Engineer: The target is a nuclear transport factor 2 family protein from Halalkalibacter oceani: MTNDETFIREFDQAFTSGNLTWIAEHVVEDIEWTVIGEPALKGKQALLDGISQMMAQPLEEHQLLRVVANQQWAVVEGTMEMEVEQGIRHAFSVCDLYDLEDGKVKALTTYVVDRGEVK

The starting minibinder is: SLRRIQRNAVRQMRRIVREGIRNGESRRTVRRRLRRVINQSLRDVDEYFDDDGDDDDDDRRRAYVGIRFFFYFFAALLLLVLDREQRRRSQ

Backbone model:
């Protein structure tokens, strides 16, 4: 596993665990997070606030499948589950594209696909 | 509390998507209804912070931004559920 891949896995872990101090040290001030189909979240503080609020919903069964990274960009394929209706969970496939600059994340672009109800 | 406002919004958004699927409503119609709930819920957040909050304008703005992002993100996931159901019915 390369150093760049290790960084991306650390970033994902910090993001999903809400380690806001670590995230703040590893993103640029004008970072943008875009979930395709929705408006971008712009700025470091807005990102930290968004991550903090994401922890209000359970994020279970989160796994990274493939990570490809160098010093300029990365692609991460992963999965997650979420309760979309009382008692009904769906699995989602996630693809995250990272733009990197000097060891920090400059932009994050997320594609999400619903894989349907989890039995 | 802010958590109660959030839970109520989530419940309403789930209902909107469930009814949209049942009634065969378009993505555009369902998104519009979701946006209406989000806007009302964000007004409730503003009112929550207006209860004698003194000099916490930055804290208020940060909480507002975070909750707004959560609402849009959750709505986006629910619209993916709608899209999947529409594709299944068209097969």
């Amino acid at each position: 596993m390369t150093n760049d891949e290790t960084f991306i896995r650390e970033f994902d872990q910090a993001f999903t665990s809400g380690n806001l101090t670590w995230i703040a040290e590893h993103v640029v001030e004008d970072i943008e997070w875009t979930v395709i189909g929705e408006p971008a979240l712009k700025g470091k503080q807005a990102l930290l606030d968004g991550i903090s609020q994401m922890m209000a919903q359970p994020l279970e069964e989160h796994q990274l499948l493939r990570v490809v990274a160098n010093q300029q960009w990365a692609v991460v394929e992963g999965t997650m589950e979420m309760e979309v209706e009382q008692g009904i969970r769906h699995a989602f496939s996630v693809c995250d594209l990272y733009d990197l600059e000097d060891g920090k994340v400059k932009a994050l672009t997320t594609y999400v696909v619903d894989r349907g109800e989890v039995k | 509390s802010l958590r109660r406002i959030q839970r109520n919004a989530v419940r309403q958004m789930r209902r909107i998507v469930r009814e949209g699927i049942r009634n065969g409503e378009s993505r555009r119609t369902v998104r519009r209804r979701l946006r209406r709930v989000i806007n009302q819920s964000l007004r409730d957040v503003d009112e929550y912070f207006d209860d004698d909050g003194d000099d916490d304008d930055d804290d208020r703005r940060r909480a507002y931004v975070g909750i707004r992002f959560f609402f849009y993100f959750f709505a986006a996931l629910l619209l993916l559920v709608l899209d999947r159901e529409q594709r299944r019915r068209s097969q």

Analyst: All structures and binding outcomes here are computed predictions, with no measurements behind them.

Engineer: What does Val81→Met do in the binder's third helix?

Analyst: It is expected to be a far weaker binder. Val81 rests against the target's Val84 and His90, whereas methionine leaves the complex without a reliable placement. The longer side chain may not fit.

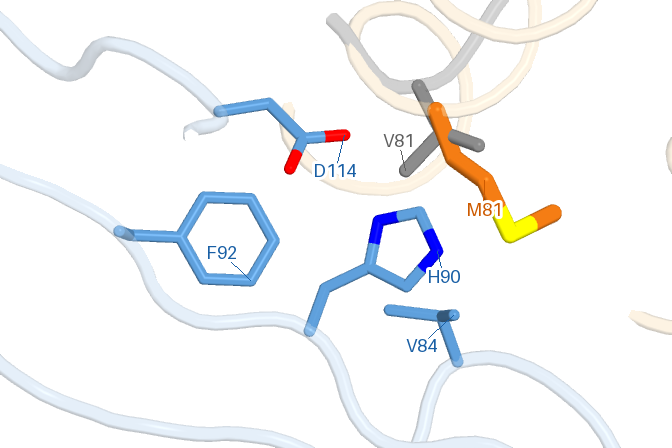
Val81→Met, with the old side chain gray, the new one orange, and target Val84, His90, Phe92 and Asp114 blue. Each close-up shows one of several predicted models, with close polar atoms joined by dashes; only those that persist from model to model count as bonds in the text.

Engineer: And Val65→Arg, earlier in that helix?

Analyst: Expected binding is about the same. A contact with target Ala46 gives way to a salt bridge with Asp49, apparently an even trade. The starting design remains the parent.

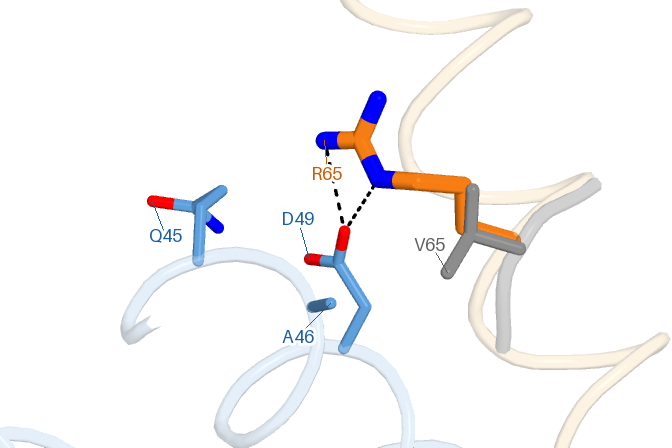
Val65→Arg beside target Gln45, Ala46 and Asp49.

Engineer: What about Tyr72→Pro?

Analyst: A weaker binder is expected. Tyr72 only grazes target Glu38, but with proline, other binder residues lose contacts with target Ala46, Asp49 and Glu85. Proline lacks a backbone amide hydrogen and probably distorts the helix.

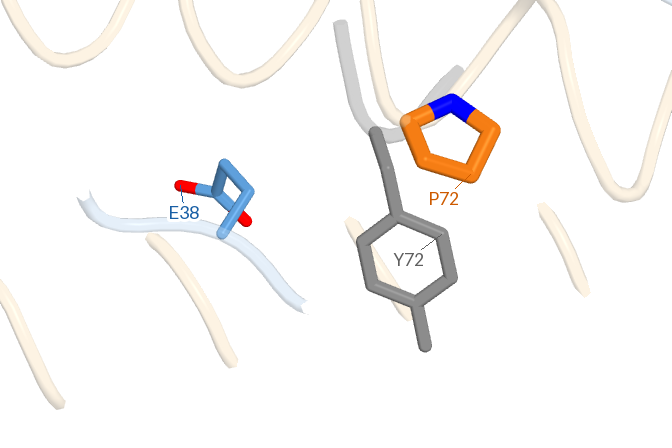
Tyr72→Pro beside target Glu38.

Engineer: How does Leu80→Thr fare?

Analyst: This candidate is expected to be a far stronger binder and becomes the parent. Leucine touches target Val112; threonine instead meets Phe92, Val113 and Asp114, hydrogen bonding to the Asp114 backbone. A small polar side chain seems to suit this strand. Elsewhere, binder Arg35 gains a salt bridge to target Glu38, binder Tyr72 settles against target Glu38 and Pro39, and binder Ala76 loses its contact.

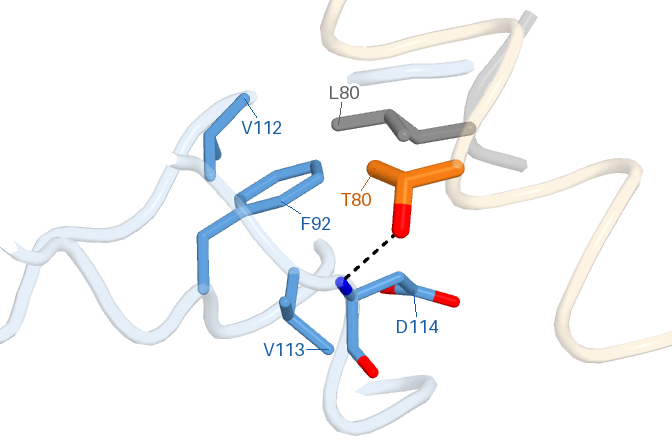
Leu80→Thr with target Phe92, Val112, Val113 and Asp114.

Engineer: On that parent, what does Tyr72→Thr do?

Analyst: It is expected to make a weaker binder. Threonine keeps target Glu38 but loses Pro39, whose ring probably suits an aromatic partner. The salt bridge to Glu38 also passes from binder Arg35 to Arg31.

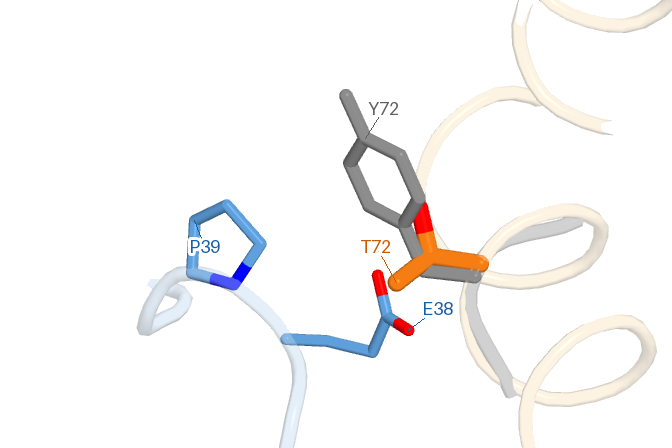
Tyr72→Thr with target Glu38 and Pro39.

Engineer: And Arg84→Met, farther along the helix?

Analyst: The expectation is a weaker binder. Arginine lies along target Asp114, Arg115 and Gly116, while methionine reaches only Asp114. This polar stretch may prefer the longer, charged side chain.

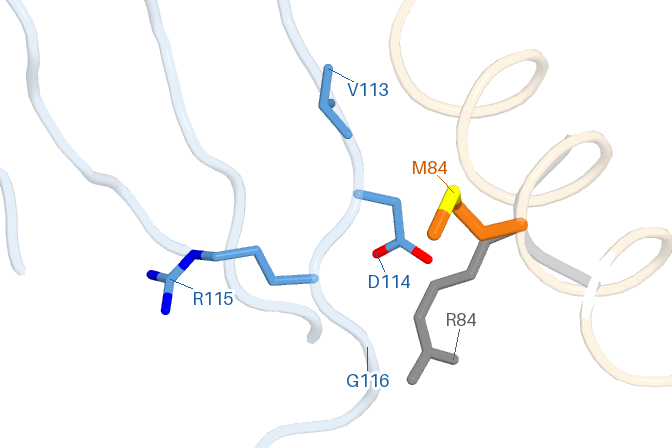
Arg84→Met near target Asp114, Arg115 and Gly116.

Engineer: What happens with Phe73→Gly?

Analyst: That is expected to be a far weaker binder. The ring covers target Val35, Met54 and Met80, and glycine holds none of them. Binder Leu77 and Thr80 lose some hydrophobic contacts too. Gains elsewhere apparently cannot offset a likely cavity and a more flexible helix.

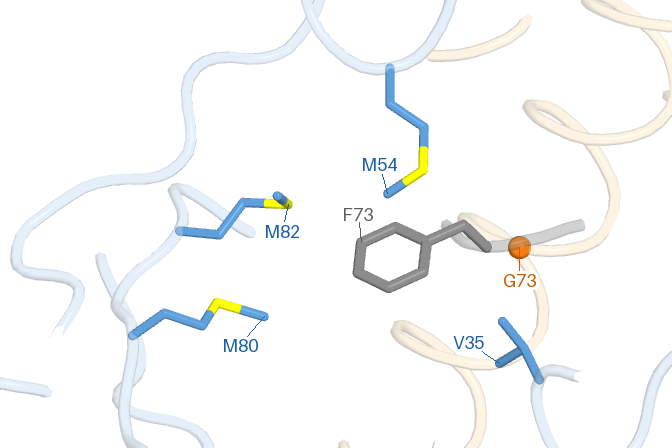
Phe73→Gly among target Val35, Met54, Met80 and Met82.

Engineer: What about Arg14→Gln, in the first helix?

Analyst: A stronger binder is expected, so the mutation carries forward. Glutamine keeps the contacts with target Val84 and Glu85 and the hydrogen bond to the Val84 backbone, but drops the bond to Glu83. These contacts don't explain the gain.

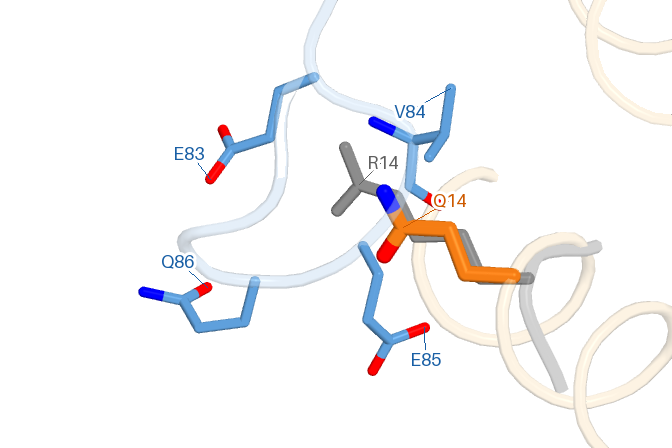
Arg14→Gln beside target Glu83, Val84, Glu85 and Gln86.

Engineer: How about Arg62→Thr/Leu78→Val, both in the third helix?

Analyst: Together they are expected to give a weaker binder. Thr62 still touches target Asp49, but the shorter Val78 misses target Val84, and binder Thr80 loses target Phe92. Reduced hydrophobic packing is a plausible cause, though neither mutation is isolated.

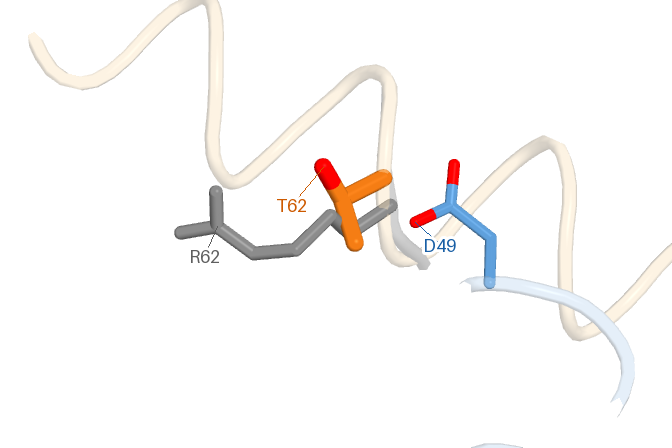
Arg62→Thr beside target Asp49.

Engineer: And Thr80→Ile?

Analyst: This is expected to be a weaker binder. Isoleucine touches target Val112 and Asp114, giving up Phe92, Val113 and the backbone hydrogen bond, while binder Tyr72 loses its packing. Both side chains are beta-branched, which suggests that threonine's hydroxyl or smaller size matters.

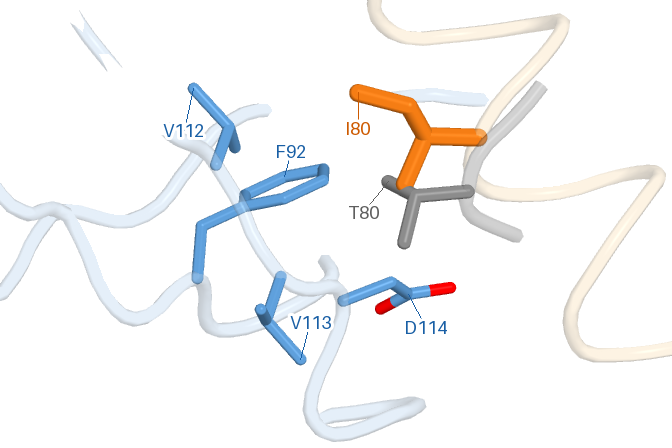
Thr80→Ile with target Phe92, Val112, Val113 and Asp114.

Engineer: What does Phe69→Tyr do?

Analyst: It yields what is expected to be a weaker binder. Phenylalanine nestles among target Trp33, Val35, Leu41 and Met54; tyrosine retains only Leu41. Its hydroxyl is probably costly to bury in this hydrophobic patch.

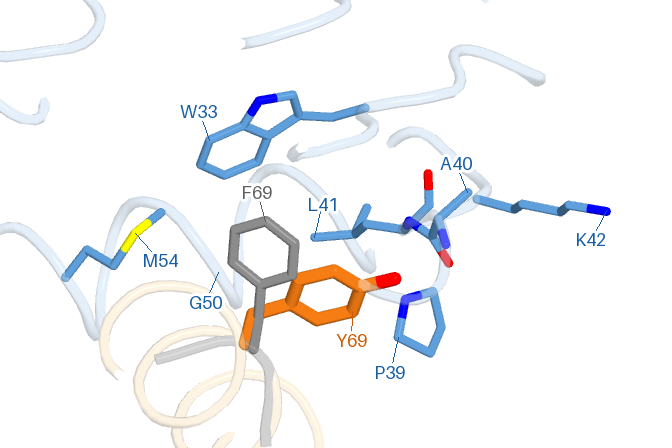
Phe69→Tyr near target Trp33, Leu41, Gly50 and Met54.

Engineer: And Phe69→Leu/Tyr72→Met?

Analyst: Again, a weaker binder is expected. Leu69 exchanges target Val35 for Gly50, and Met72 keeps target Glu38 and Pro39. Flat rings may fill these sites better, but the effects can't be separated here.

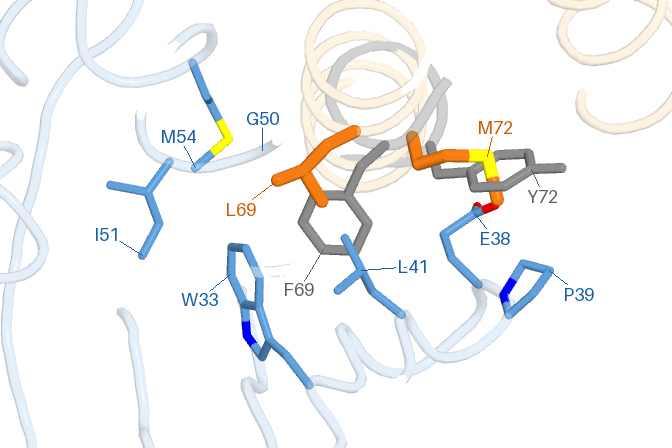
Phe69→Leu/Tyr72→Met with target Trp33, Glu38, Pro39, Leu41 and Met54.

Engineer: What about Gln6→Arg/Ala75→Glu, in the first and third helices?

Analyst: This candidate is expected to be a stronger binder and becomes the parent. Arg6 keeps glutamine's hydrogen bond to target Gln53 and also bonds to its backbone. Glu75 presses against target Glu38, which alanine only brushed, despite their like charges. Binder Ala76 gains a backbone hydrogen bond to that same glutamate, and binder Val81 regains target Val84. Neither mutation can take the credit alone.

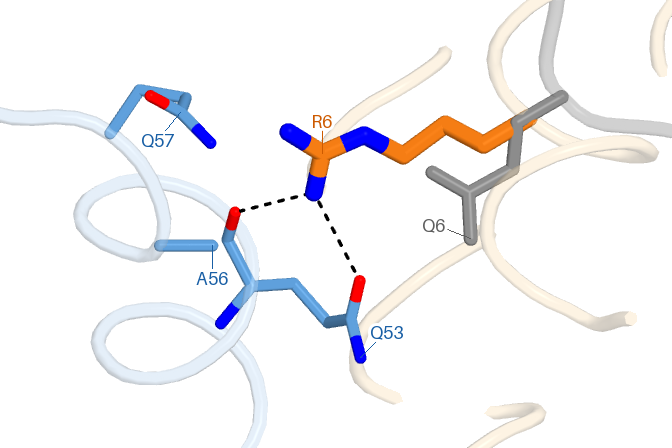
Gln6→Arg near target Gln53, Ala56 and Gln57.

Engineer: How does Leu79→Pro fare?

Analyst: A far weaker binder is expected. Leucine hardly reaches target Glu38, yet with proline no dependable bound arrangement emerges. It likely disrupts the helix that carries most of the interface.

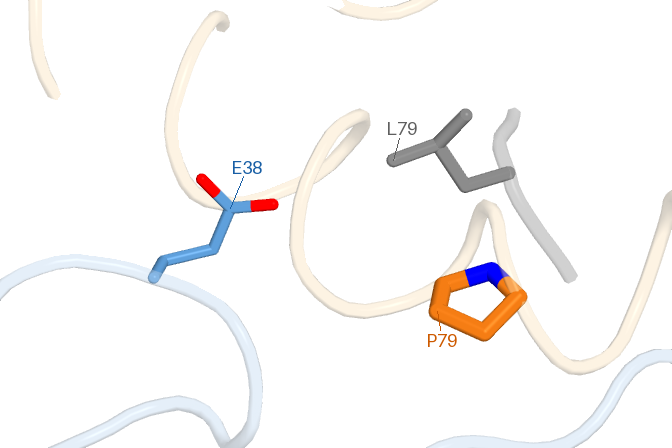
Leu79→Pro laid onto the parent's pose, beside target Glu38.

Engineer: And Phe69→Val/Arg88→Lys?

Analyst: It is expected to be a comparable binder, so the parent stays. Val69 keeps target Trp33, Leu41 and Gly50 but loses Val35 and Met54. Neither side chain at binder position 88 steadily engages the target. The contacts don't explain why the loss is tolerated.

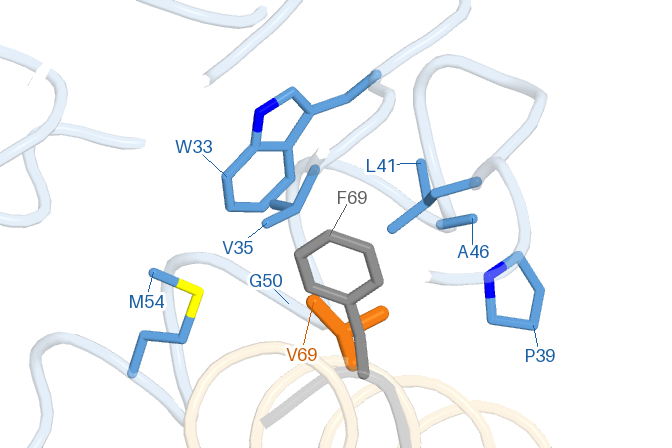
Phe69→Val among target Trp33, Val35, Leu41, Gly50 and Met54.

Engineer: What about Phe69→Leu alone?

Analyst: That is expected to be a weaker binder. Leucine loses target Val35 and Met54, and binder Arg6 loses its bond to the target's Gln53 backbone. Valine touches the same residues as leucine, so ring loss alone can't account for this.

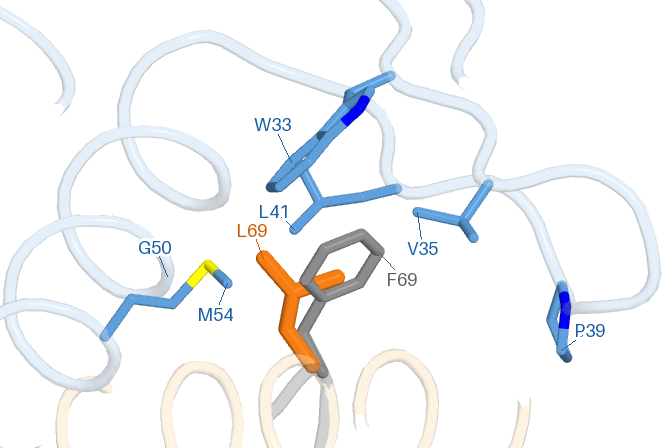
Phe69→Leu among target Trp33, Val35, Leu41, Gly50 and Met54.

Engineer: What happens with Phe69→Met/Leu79→Asp?

Analyst: The pair is expected to make a far weaker binder, with no trustworthy placement on the target. Methionine may fit phenylalanine's patch poorly, while aspartate is a poor helix former and could repel target Glu38. Either might be responsible.

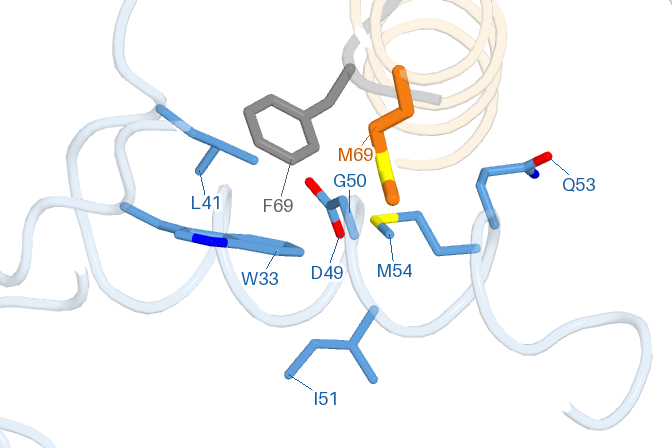
Phe69→Met laid onto the parent's pose, near target Trp33, Leu41, Gly50 and Met54.

Engineer: And Asp59→Ala/Ile67→Leu, early in the third helix?

Analyst: Expected binding is essentially unchanged, and the parent is kept. Binder position 59 makes no lasting contact either way, and leucine meets target Gln53 just as the similarly sized isoleucine does.

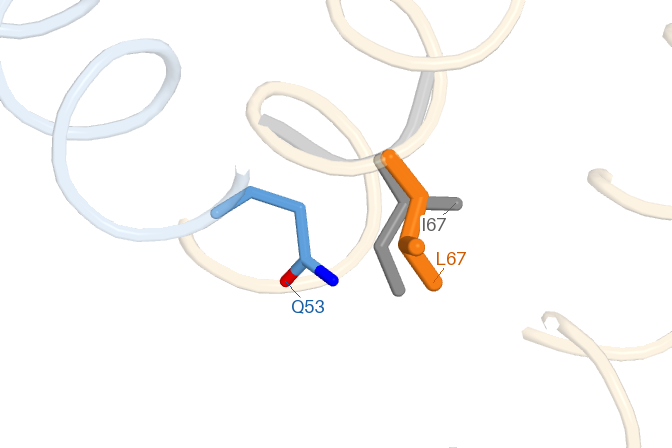
Ile67→Leu beside target Gln53.

Engineer: Which design comes out best overall?

Analyst: The one carrying Gln6→Arg/Arg14→Gln/Ala75→Glu/Leu80→Thr, which has a confidently modelled interface and is expected to be a far stronger binder than the start: SLRRIRRNAVRQMQRIVREGIRNGESRRTVRRRLRRVINQSLRDVDEYFDDDGDDDDDDRRRAYVGIRFFFYFFEALLLTVLDREQRRRSQ

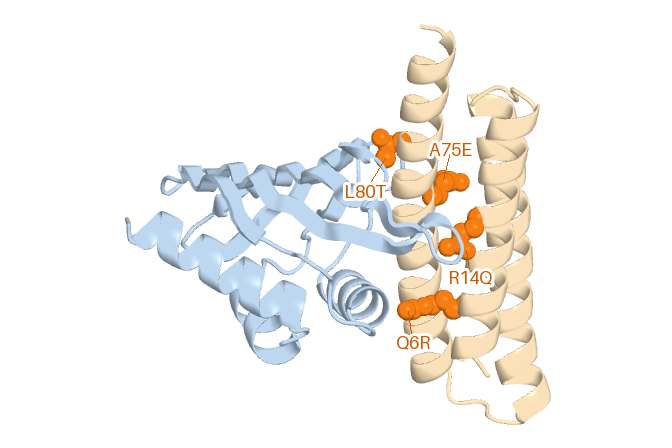
The final complex, with the target pale blue, the binder pale orange, and side chains that differ from the start as orange spheres.

Engineer: So what does this target want from a binder?

Analyst: The predictions favor an unbroken third helix with a hydrophobic face: binder Phe69, Phe73 and Leu77 against the target's Trp33, Val35, Met54 and Met80. Along that helix they favor tyrosine at 72 beside target Pro39, a small hydrogen-bonding threonine at 80 for the target's Asp114 backbone, compact valine at 81 and long arginine at 84. In the first helix they favor Gln14, plus Arg6 when paired with the third helix's Glu75.

They disfavor proline at binder positions 72 and 79, glycine at 73, larger hydrophobic side chains at 80 or 81, and tyrosine or leucine at 69, although valine there is tolerated alongside Lys88. Binder positions 59, 65 and 67 appear more forgiving.